# Substitutions in a nanobody designed against ribosomal protein eS4

The target was the small ribosomal subunit protein eS4 from a Candidatus Woesearchaeota archaeon.

Target sequence: MSKKHLKNINAPRTWPIERKKKVWITRPNSGNHSLKDSMPLSVIFIDILGYAKTSREIKKILALGEIKVNGKVRKDRKFPVGIFDVIELPEENYRLLYNNRGKFYLDKIDKKDTLVLYQVYNKTILGKNKVQLNFSTGENLITDNKEIKTGDSVIIKDKKIKEVLKFEKGAPIYLTGGKHVGMVGKVDIFDSNKVIFADGKEKYQTMKKFGFVIGKDKPMINIKTR

Starting nanobody, numbered sequentially rather than by an antibody scheme: QVQLVESGGGLVQPGGSLRLSCAASGFTIEGYYMYWVRQAPGKGPEWLSHMIPVSTVTKYTDSVKGRFTISRDNAKNTLYLQMNSLKPDDTAVYYCVAKPFSGGRDYYWGQGTQVTVSS

Predicted structure:
């Protein structure tokens, strides 16, 4: 039972849900997001947005084929939505973010702000000047651009890299973990493991892996401070 | 052809009740946002209540919350508005409005039904 079901009191602390409301809650499918780094679509629609009351209603809503995650139609109520993912409904769009207490929240965004950014988690050399990039979304892409490194962000259109956002000094980053989760700042100094970033005159240190690059010199997406 | 036909309006005393119906044809209401909208003389339209496609979730504006109840009968393809504790300020033409879930900008309007609340 534990592999297929999740007690509500054992749900990740990042989920902004009522723990005593019910005994069981939807377990996200395994895959590219760990349990603590994602929420299933059913939790989002029932417990956060209030668009449905039951799993049957969510199944039917998703079957209509109008709900997209990162630009792709998703019909599985257990589909894991991770940090920075974009959820598109026909009339409303959301981005999954952290608040300053490290809990998920759905930031309502305009349709023009639905740009999807992919952070490179790792790359695998395939030989003959080809590499496979594995992204924060669990997707991958084969490219001949060997200069793209782990920690960079990319914009993808039509299965091709449209733009590379380098993790480098001056780059705006969004913090996805650690003490400073939910902050936006600019990269100052970094190595393979740690980064110092600036928010105005104040500087902070965190792990490099928590720095999600969101632009070149200015953010390409609008993130309001919480 | 999409059609929405409201009925059930009329004259009622303050504190009374009415039930409005909206019979839909040419589409299945379960797959649409379904709204009740009213327009009083000399005022703009007021969006009172709606149902989200498929879902049993209902939404209300503050002026009618607790007094009005929206519902639908998918078998009859009909939307309802139960109006209780009616006030003279509720006097208006009441419209049934539909919008597809698919994200089009088209709202389909009925012709409306008159509700008059007078002492």
């Amino acid at each position: 039972m534990s592999k297929k079901h999740l007690k509500n009191i054992n749900a990740p602390r990042t989920w902004p849900i009522e723990r005593k409301k019910k005994v069981w809650i939807t377990r996200p499918n395994s895959g590219n997001h760990s349990l603590k780094d994602s929420m299933p679509l059913s939790v989002i629609f029932i417990d956060i947005l209030g668009y449905a009351k039951t799993s049957r209603e969510i199944k039917k809503i998703l079957a209509l084929g109008e709900i997209k995650v990162n630009g792709k139609v998703r019909k599985d109520r257990k589909f894991p939505v991770g940090i920075f993912d974009v959820i598109e409904l026909p009339e409303e769009n959301y981005r999954l973010l952290y608040n300053n207490r490290g809990k998920f929240y759905l930031d309502k965004i305009d349709k023009k702000d639905t740009l999807v950014l992919y952070q490179v988690y790792n790359k695998t050399i395939l030989g003959k000047n080809k590499v496979q990039l594995n992204f924060s979304t669990g997707e991958n892409l084969i490219t001949d651009n060997k200069e793209i490194k782990t920690g960079d962000s990319v914009i993808i259109k039509d299965k091709k890299i449209k733009e590379v956002l380098k993790f480098e000094k001056g780059a705006p980053i969004y913090l996805t973990g650690g003490k400073h989760v939910g902050m936006v700042g600019k990269v100052d100094i970094f190595d393979s493991n740690k980064v110092i970033f600036a928010d105005g005159k104040e500087k902070y240190q965190t792990m490099k892996k928590f720095g999600f690059v969101i632009g070149k010199d200015k953010p390409m997406i609008n993130i309001k401070t919480r | 052809q999409v059609q929405l036909v409201e009925s059930g309006g009329g004259l009622v005393q303050p504190g009374g009740s009415l039930r409005l119906s909206c019979a839909a044809s040419g589409f299945t209401i379960e797959g649409y946002y379904m709204y009740w909208v009213r327009q009083a003389p000399g005022k703009g339209p007021e969006w009172l209540s709606h149902m989200i496609p498929v879902s049993t979730v209902t939404k209300y504006t503050d002026s009618v919350k607790g007094r009005f109840t929206i519902s639908r009968d998918n078998a009859k393809n009909t939307l309802y508005l139960q109006m209780n504790s009616l006030k003279p300020d509720d006097t208006a033409v009441y419209y049934c409005v539909a919008k597809p879930f698919s994200g089009g900008r088209d709202y389909y309007w009925g012709q409306g039904t008159q509700v008059t609340v007078s002492s």

All structures and outcomes here are a model's predictions, and none was measured.

Variant 1. The CDR3 substitution Pro100 to Tyr in the binder was predicted to weaken binding. Pro100 had made no steady contact with the target, yet with Tyr there the model could not place the nanobody reliably. Lost contacts do not explain this, though proline restricts the backbone and may have helped shape the loop. The starting design remained the incumbent.

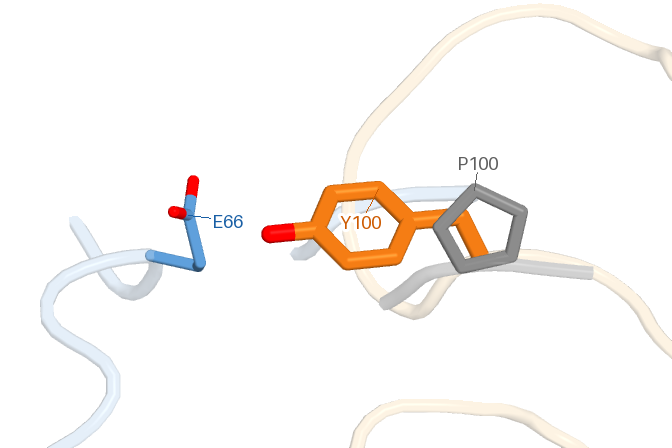
Binder Pro100 to Tyr near target Glu66, with the old side chain in gray, the new one in orange and target residues in blue. Dashes in these pictures mark polar contacts in a single prediction; the text follows the consensus of the predictions, so the two can differ.

Variant 2. With Phe101 to Val introduced in CDR3, the binder's predicted affinity fell. The Phe ring had rested against target Leu64, Glu66, Ile67 and Pro90, a largely nonpolar patch. Val is hydrophobic too, but was probably too short to span it. No dependable pose emerged, and Phe stayed.

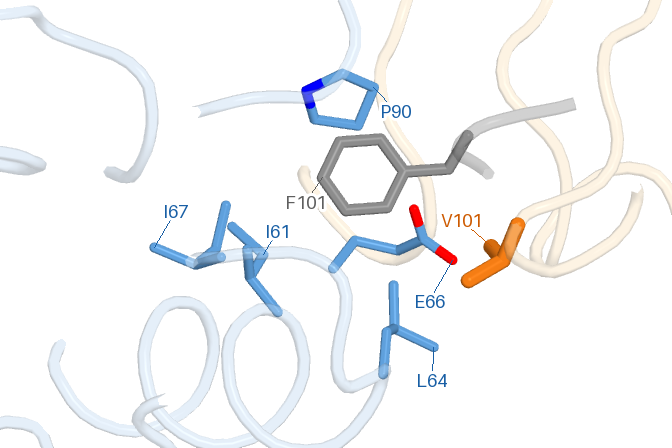
Binder Phe101 to Val, with target Ile61, Leu64, Glu66, Ile67 and Pro90.

Variant 3. Introducing Phe101 to Ala into the binder decreased its predicted affinity and left its placement uncertain. A lone methyl group would cover little of the surface between target Leu64 and Pro90, which likely explains the loss. The incumbent stood.

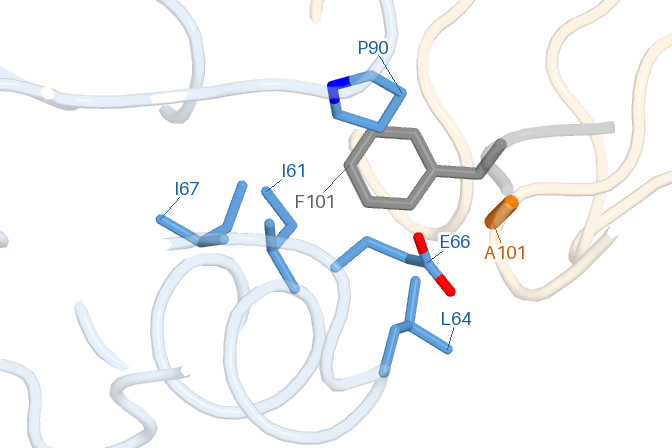
Binder Phe101 to Ala beside target Leu64, Ile67 and Pro90.

Variant 4. What Tyr35 to Trp, Val54 to Gly, Thr56 to Ile and Phe101 to Tyr did together was reduce predicted binding. Binder Tyr35 had no steady contact, but in CDR2, Val54 had leaned on target Lys60 and Ile61, and Thr56 had hydrogen-bonded to target Glu57. Gly has no side chain to pack, Ile lacks Thr's hydroxyl, and Tyr101 added a polar group to the ring. Any of these could have unsettled the pose, and all four were dropped.

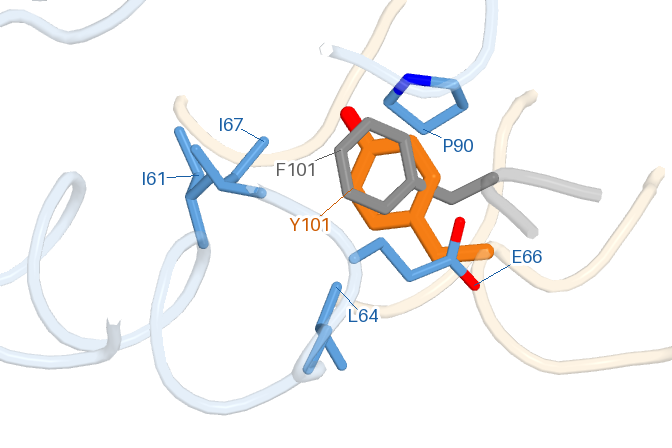
Binder Phe101 to Tyr, with target Leu64, Glu66, Ile67 and Pro90.

Variant 5. The CDR2 substitution Val57 to Lys in the binder was expected to weaken binding. Val had nestled against target Tyr51, Ala52 and Lys53. The variant had no clear binding position, plausibly because it swapped a compact nonpolar group for a positive charge near target Lys53. Val was retained.

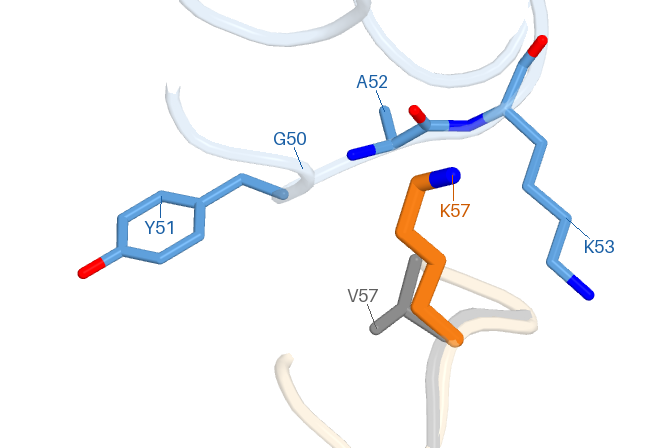
Binder Val57 to Lys, overlaid on the earlier design's pose, with target Gly50, Tyr51, Ala52 and Lys53.

Variant 6. With Pro53 to Leu, Ser55 to Phe, Phe101 to Tyr and Ser102 to Thr introduced, modelled affinity fell. Binder Ser55 had hydrogen-bonded to target Glu57 and the backbone of target Tyr51, which a Phe side chain cannot do. Binder Pro53 had only grazed target Ile61, and Ser102 had brushed target Glu66 and Pro90. The model settled on no pose, no single substitution could be blamed, and the set was discarded.

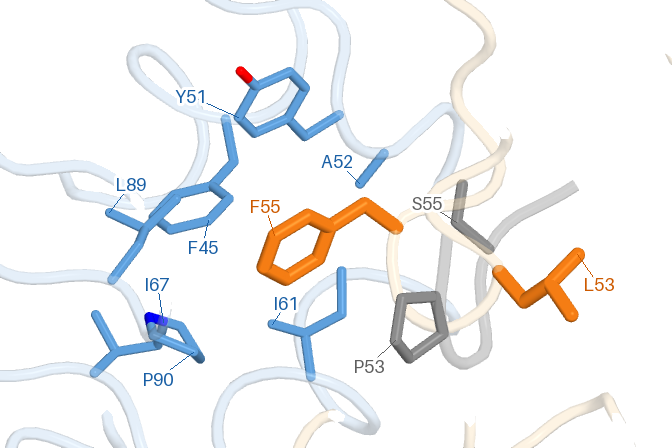
Binder Ser55 to Phe and Pro53 to Leu, with target residues including Phe45, Tyr51, Ala52 and Ile61.

Variant 7. Introducing Tyr33 to Arg, Tyr35 to Arg, Lys99 to Asp and Phe101 to His decreased the binder's computed affinity. Binder Tyr33 and Lys99 had both lain against target Glu91, with Lys99 forming a salt bridge. Asp could have repelled that glutamate, while His offered a more polar ring to the patch Phe101 had covered. These effects could not be separated, the docking was unreliable, and the incumbent held.

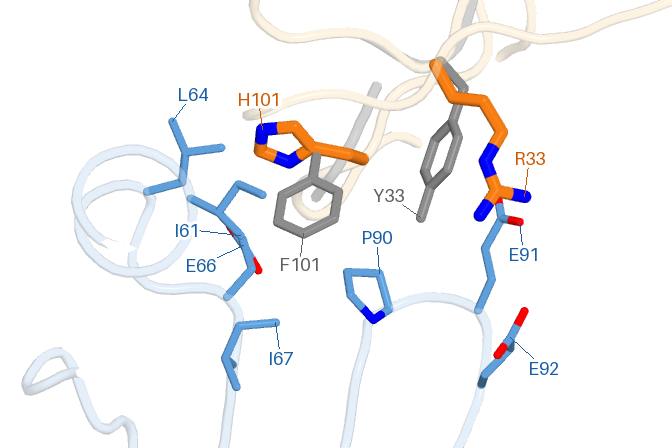
Binder Phe101 to His and Tyr33 to Arg, overlaid on the earlier design's pose, with target residues including Leu64, Pro90, Glu91 and Glu92.

Variant 8. What Tyr33 to Gly in the binder's CDR1 did was reduce predicted binding. It removed the ring that had met target Glu91, and the complex became uncertain, suggesting that this position needed bulk. Gly was not kept.

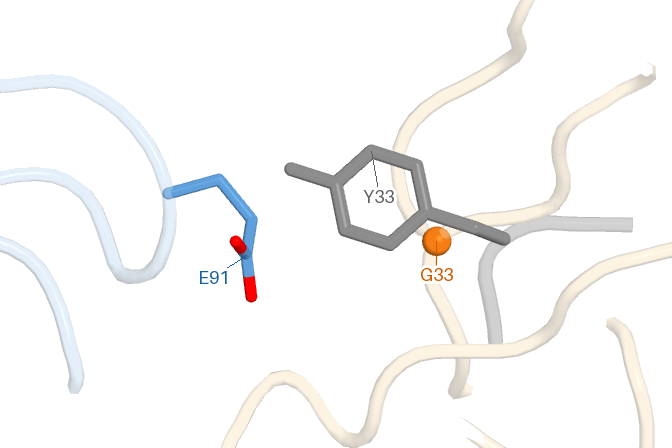
Binder Tyr33 to Gly beside target Glu91.

Variant 9. The CDR2 and CDR3 substitutions Ile52 to Val, Ser55 to Pro, Phe101 to Val and Gly103 to Leu were predicted to weaken binding. Binder Ile52 had touched target Tyr51, and Gly103 had only skimmed target Pro90. Pro55 removed a hydrogen-bonding hydroxyl, and Val101 had already fared worse alone. With no trustworthy pose, the other effects were unclear, and none was carried forward.

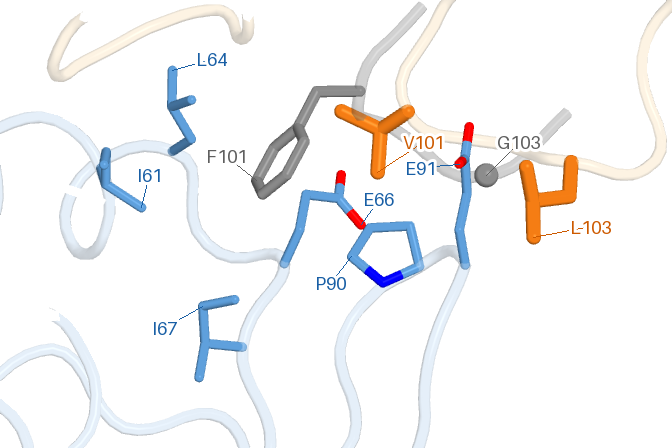
Binder Phe101 to Val and Gly103 to Leu, overlaid on the earlier design's pose, with target residues including Leu64, Ile67, Pro90 and Glu91.

Variant 10. With Phe101 to Asn introduced, the binder's expected affinity fell. A small polar amide was presumably a poor substitute for a ring against target Leu64, Ile67 and Pro90. The model could not dock it convincingly, and Phe remained.

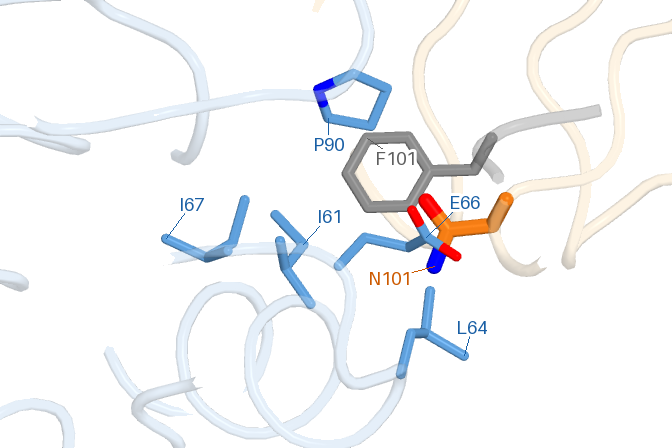
Binder Phe101 to Asn, with target Ile61, Leu64, Glu66, Ile67 and Pro90.

Variant 11. Introducing Ile52 to Phe into the binder's CDR2 increased its predicted affinity. Ile had reached only target Tyr51, whereas Phe kept that contact and added target Ile61 and Leu89. Binder Val54 also gained packing against target Glu57. The larger ring apparently filled hydrophobic space that Ile had left open, and this variant became the incumbent.

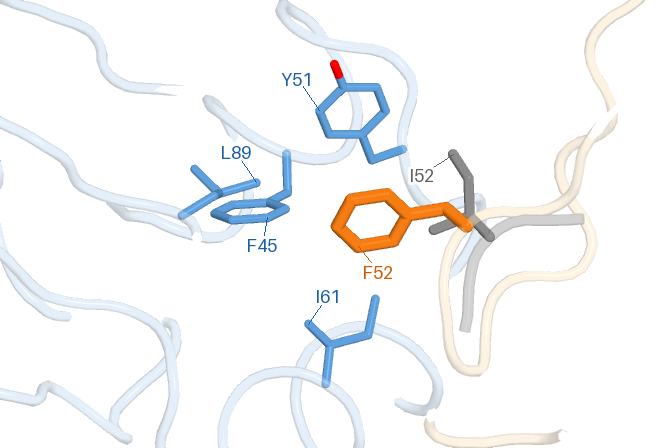
Binder Ile52 to Phe among target Phe45, Tyr51, Ile61 and Leu89.

Variant 12. What Gly31 to Glu, Tyr33 to Trp, Phe52 to Pro and Lys99 to Pro did together was boost predicted binding. The pose shifted. Where binder Tyr33 had met target Glu91, Trp33 lay against target Phe45, Tyr51, Leu89 and Pro90, while Pro52 kept only target Tyr51. Trp may have taken over the hydrophobic role of Phe52, though no substitution was isolated. Binder Glu31 reached target Leu64, which Gly had not, and Pro99 still touched target Glu91 without the salt bridge. Elsewhere, binder Tyr35 gained contact with target Glu91, Pro53 met target Leu64, and His50 hydrogen-bonded to target Tyr51. The binder lost Glu30's salt bridge to target Lys60, Ser55's bond to the target Tyr51 backbone and Thr56's backbone bond to target Glu57. All four substitutions entered the incumbent.

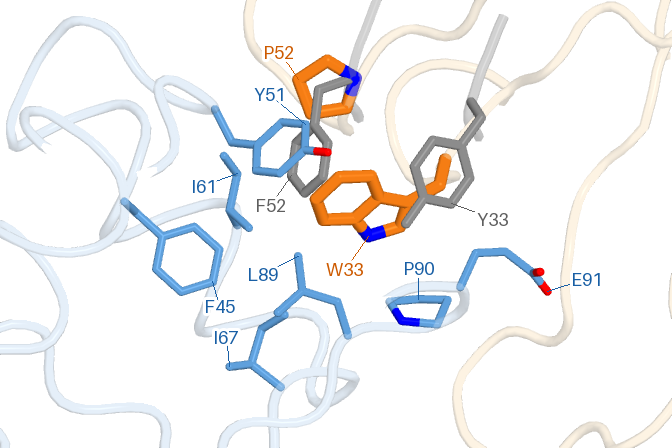
Binder Tyr33 to Trp and Phe52 to Pro, with target residues including Phe45, Tyr51, Leu89 and Pro90.

Variant 13. The CDR3 substitution Pro100 to Tyr in the binder was now predicted to strengthen binding. Pro had grazed target Glu66, and Tyr only brushed Glu66 and Pro90, so the gain seemed indirect. Binder Pro99 now met target Pro90, the Phe101 backbone hydrogen-bonded to target Glu66, and His50 bonded to target Glu92. The same substitution had hurt in variant 1, and perhaps the shifted pose or the new proline next door let the loop settle differently. Tyr100 was kept.

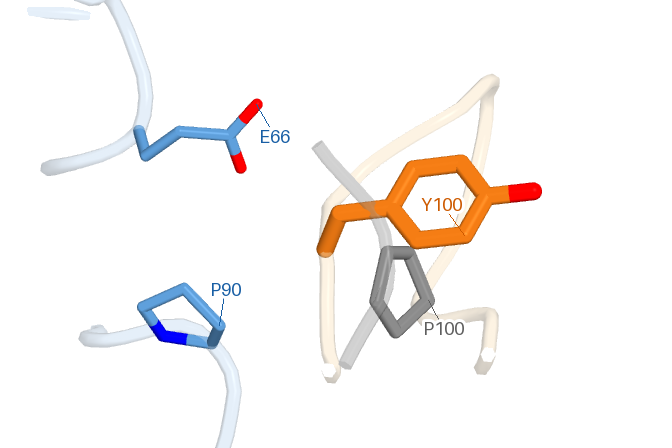
Binder Pro100 to Tyr beside target Glu66 and Pro90.

Variant 14. With Tyr35 to Asp, Pro53 to Leu, Thr56 to Leu and Tyr107 to Trp introduced, predicted affinity fell sharply. Binder Tyr35 and Tyr107 had both packed against target Glu91, with Tyr107 also hydrogen-bonding to it. Pro53 had touched target Leu64, and Thr56 had bonded to target Lys53. A negative charge near Glu91 and the loss of hydroxyl groups were plausible causes, but the variant gave no credible pose to check. The incumbent was unchanged.

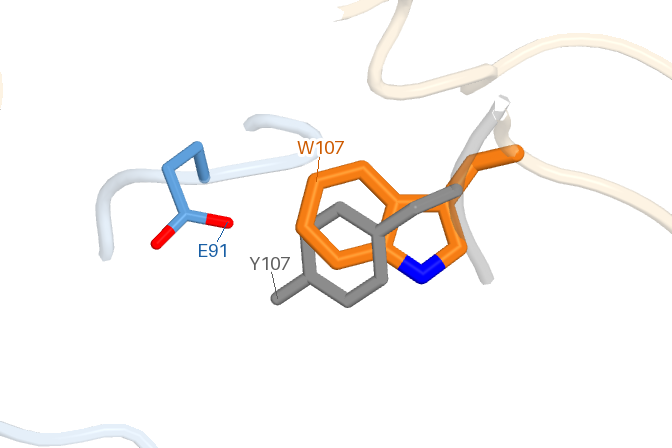
Binder Tyr107 to Trp, overlaid on the earlier design's pose, with target Glu91.

The best design was variant 13, carrying Glu31, Trp33, Pro52, Pro99 and Tyr100. Its predicted binding was far better than the starting design's, and its interface was modelled with confidence.

Final sequence: QVQLVESGGGLVQPGGSLRLSCAASGFTIEEYWMYWVRQAPGKGPEWLSHMPPVSTVTKYTDSVKGRFTISRDNAKNTLYLQMNSLKPDDTAVYYCVAPYFSGGRDYYWGQGTQVTVSS

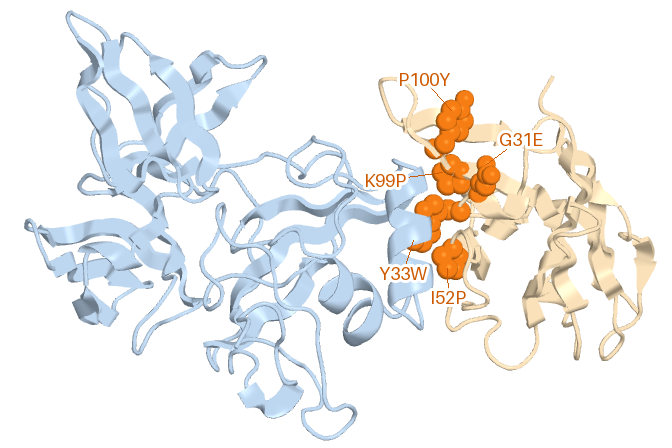
The final complex, with the target in pale blue, the binder in pale orange and side chains that differ from the start as orange spheres.

Against this target, the predictions favor a large aromatic side chain reaching the hydrophobic surface around target Tyr51 and Leu89, supplied first by binder Phe52 and finally by Trp33 alongside a compact Pro52. They also favor Phe at binder position 101, which ended up against target Glu66, Lys68 and Glu88 through Pro90. Tyr100 helped only in the later background.

Around that core, the favored design used binder Val54 against the target's Glu57 to Ile61 helix and Val57 against target Tyr51 and Lys53. Binder Tyr35, Trp47 and Tyr107 surrounded target Glu91. Hydrogen bonds ran from binder His50 to target Tyr51 and Glu92, Ser55 to Glu57, and Thr56 to Lys53, while binder Lys59 and Arg105 bonded to the target's backbone.

The predictions argue against smaller side chains at binder position 101, Gly at 33 and Lys at 57. More tentatively, since these came only in combinations, they discourage acidic residues facing target Glu91 and the loss of hydroxyls at binder positions 55 and 56.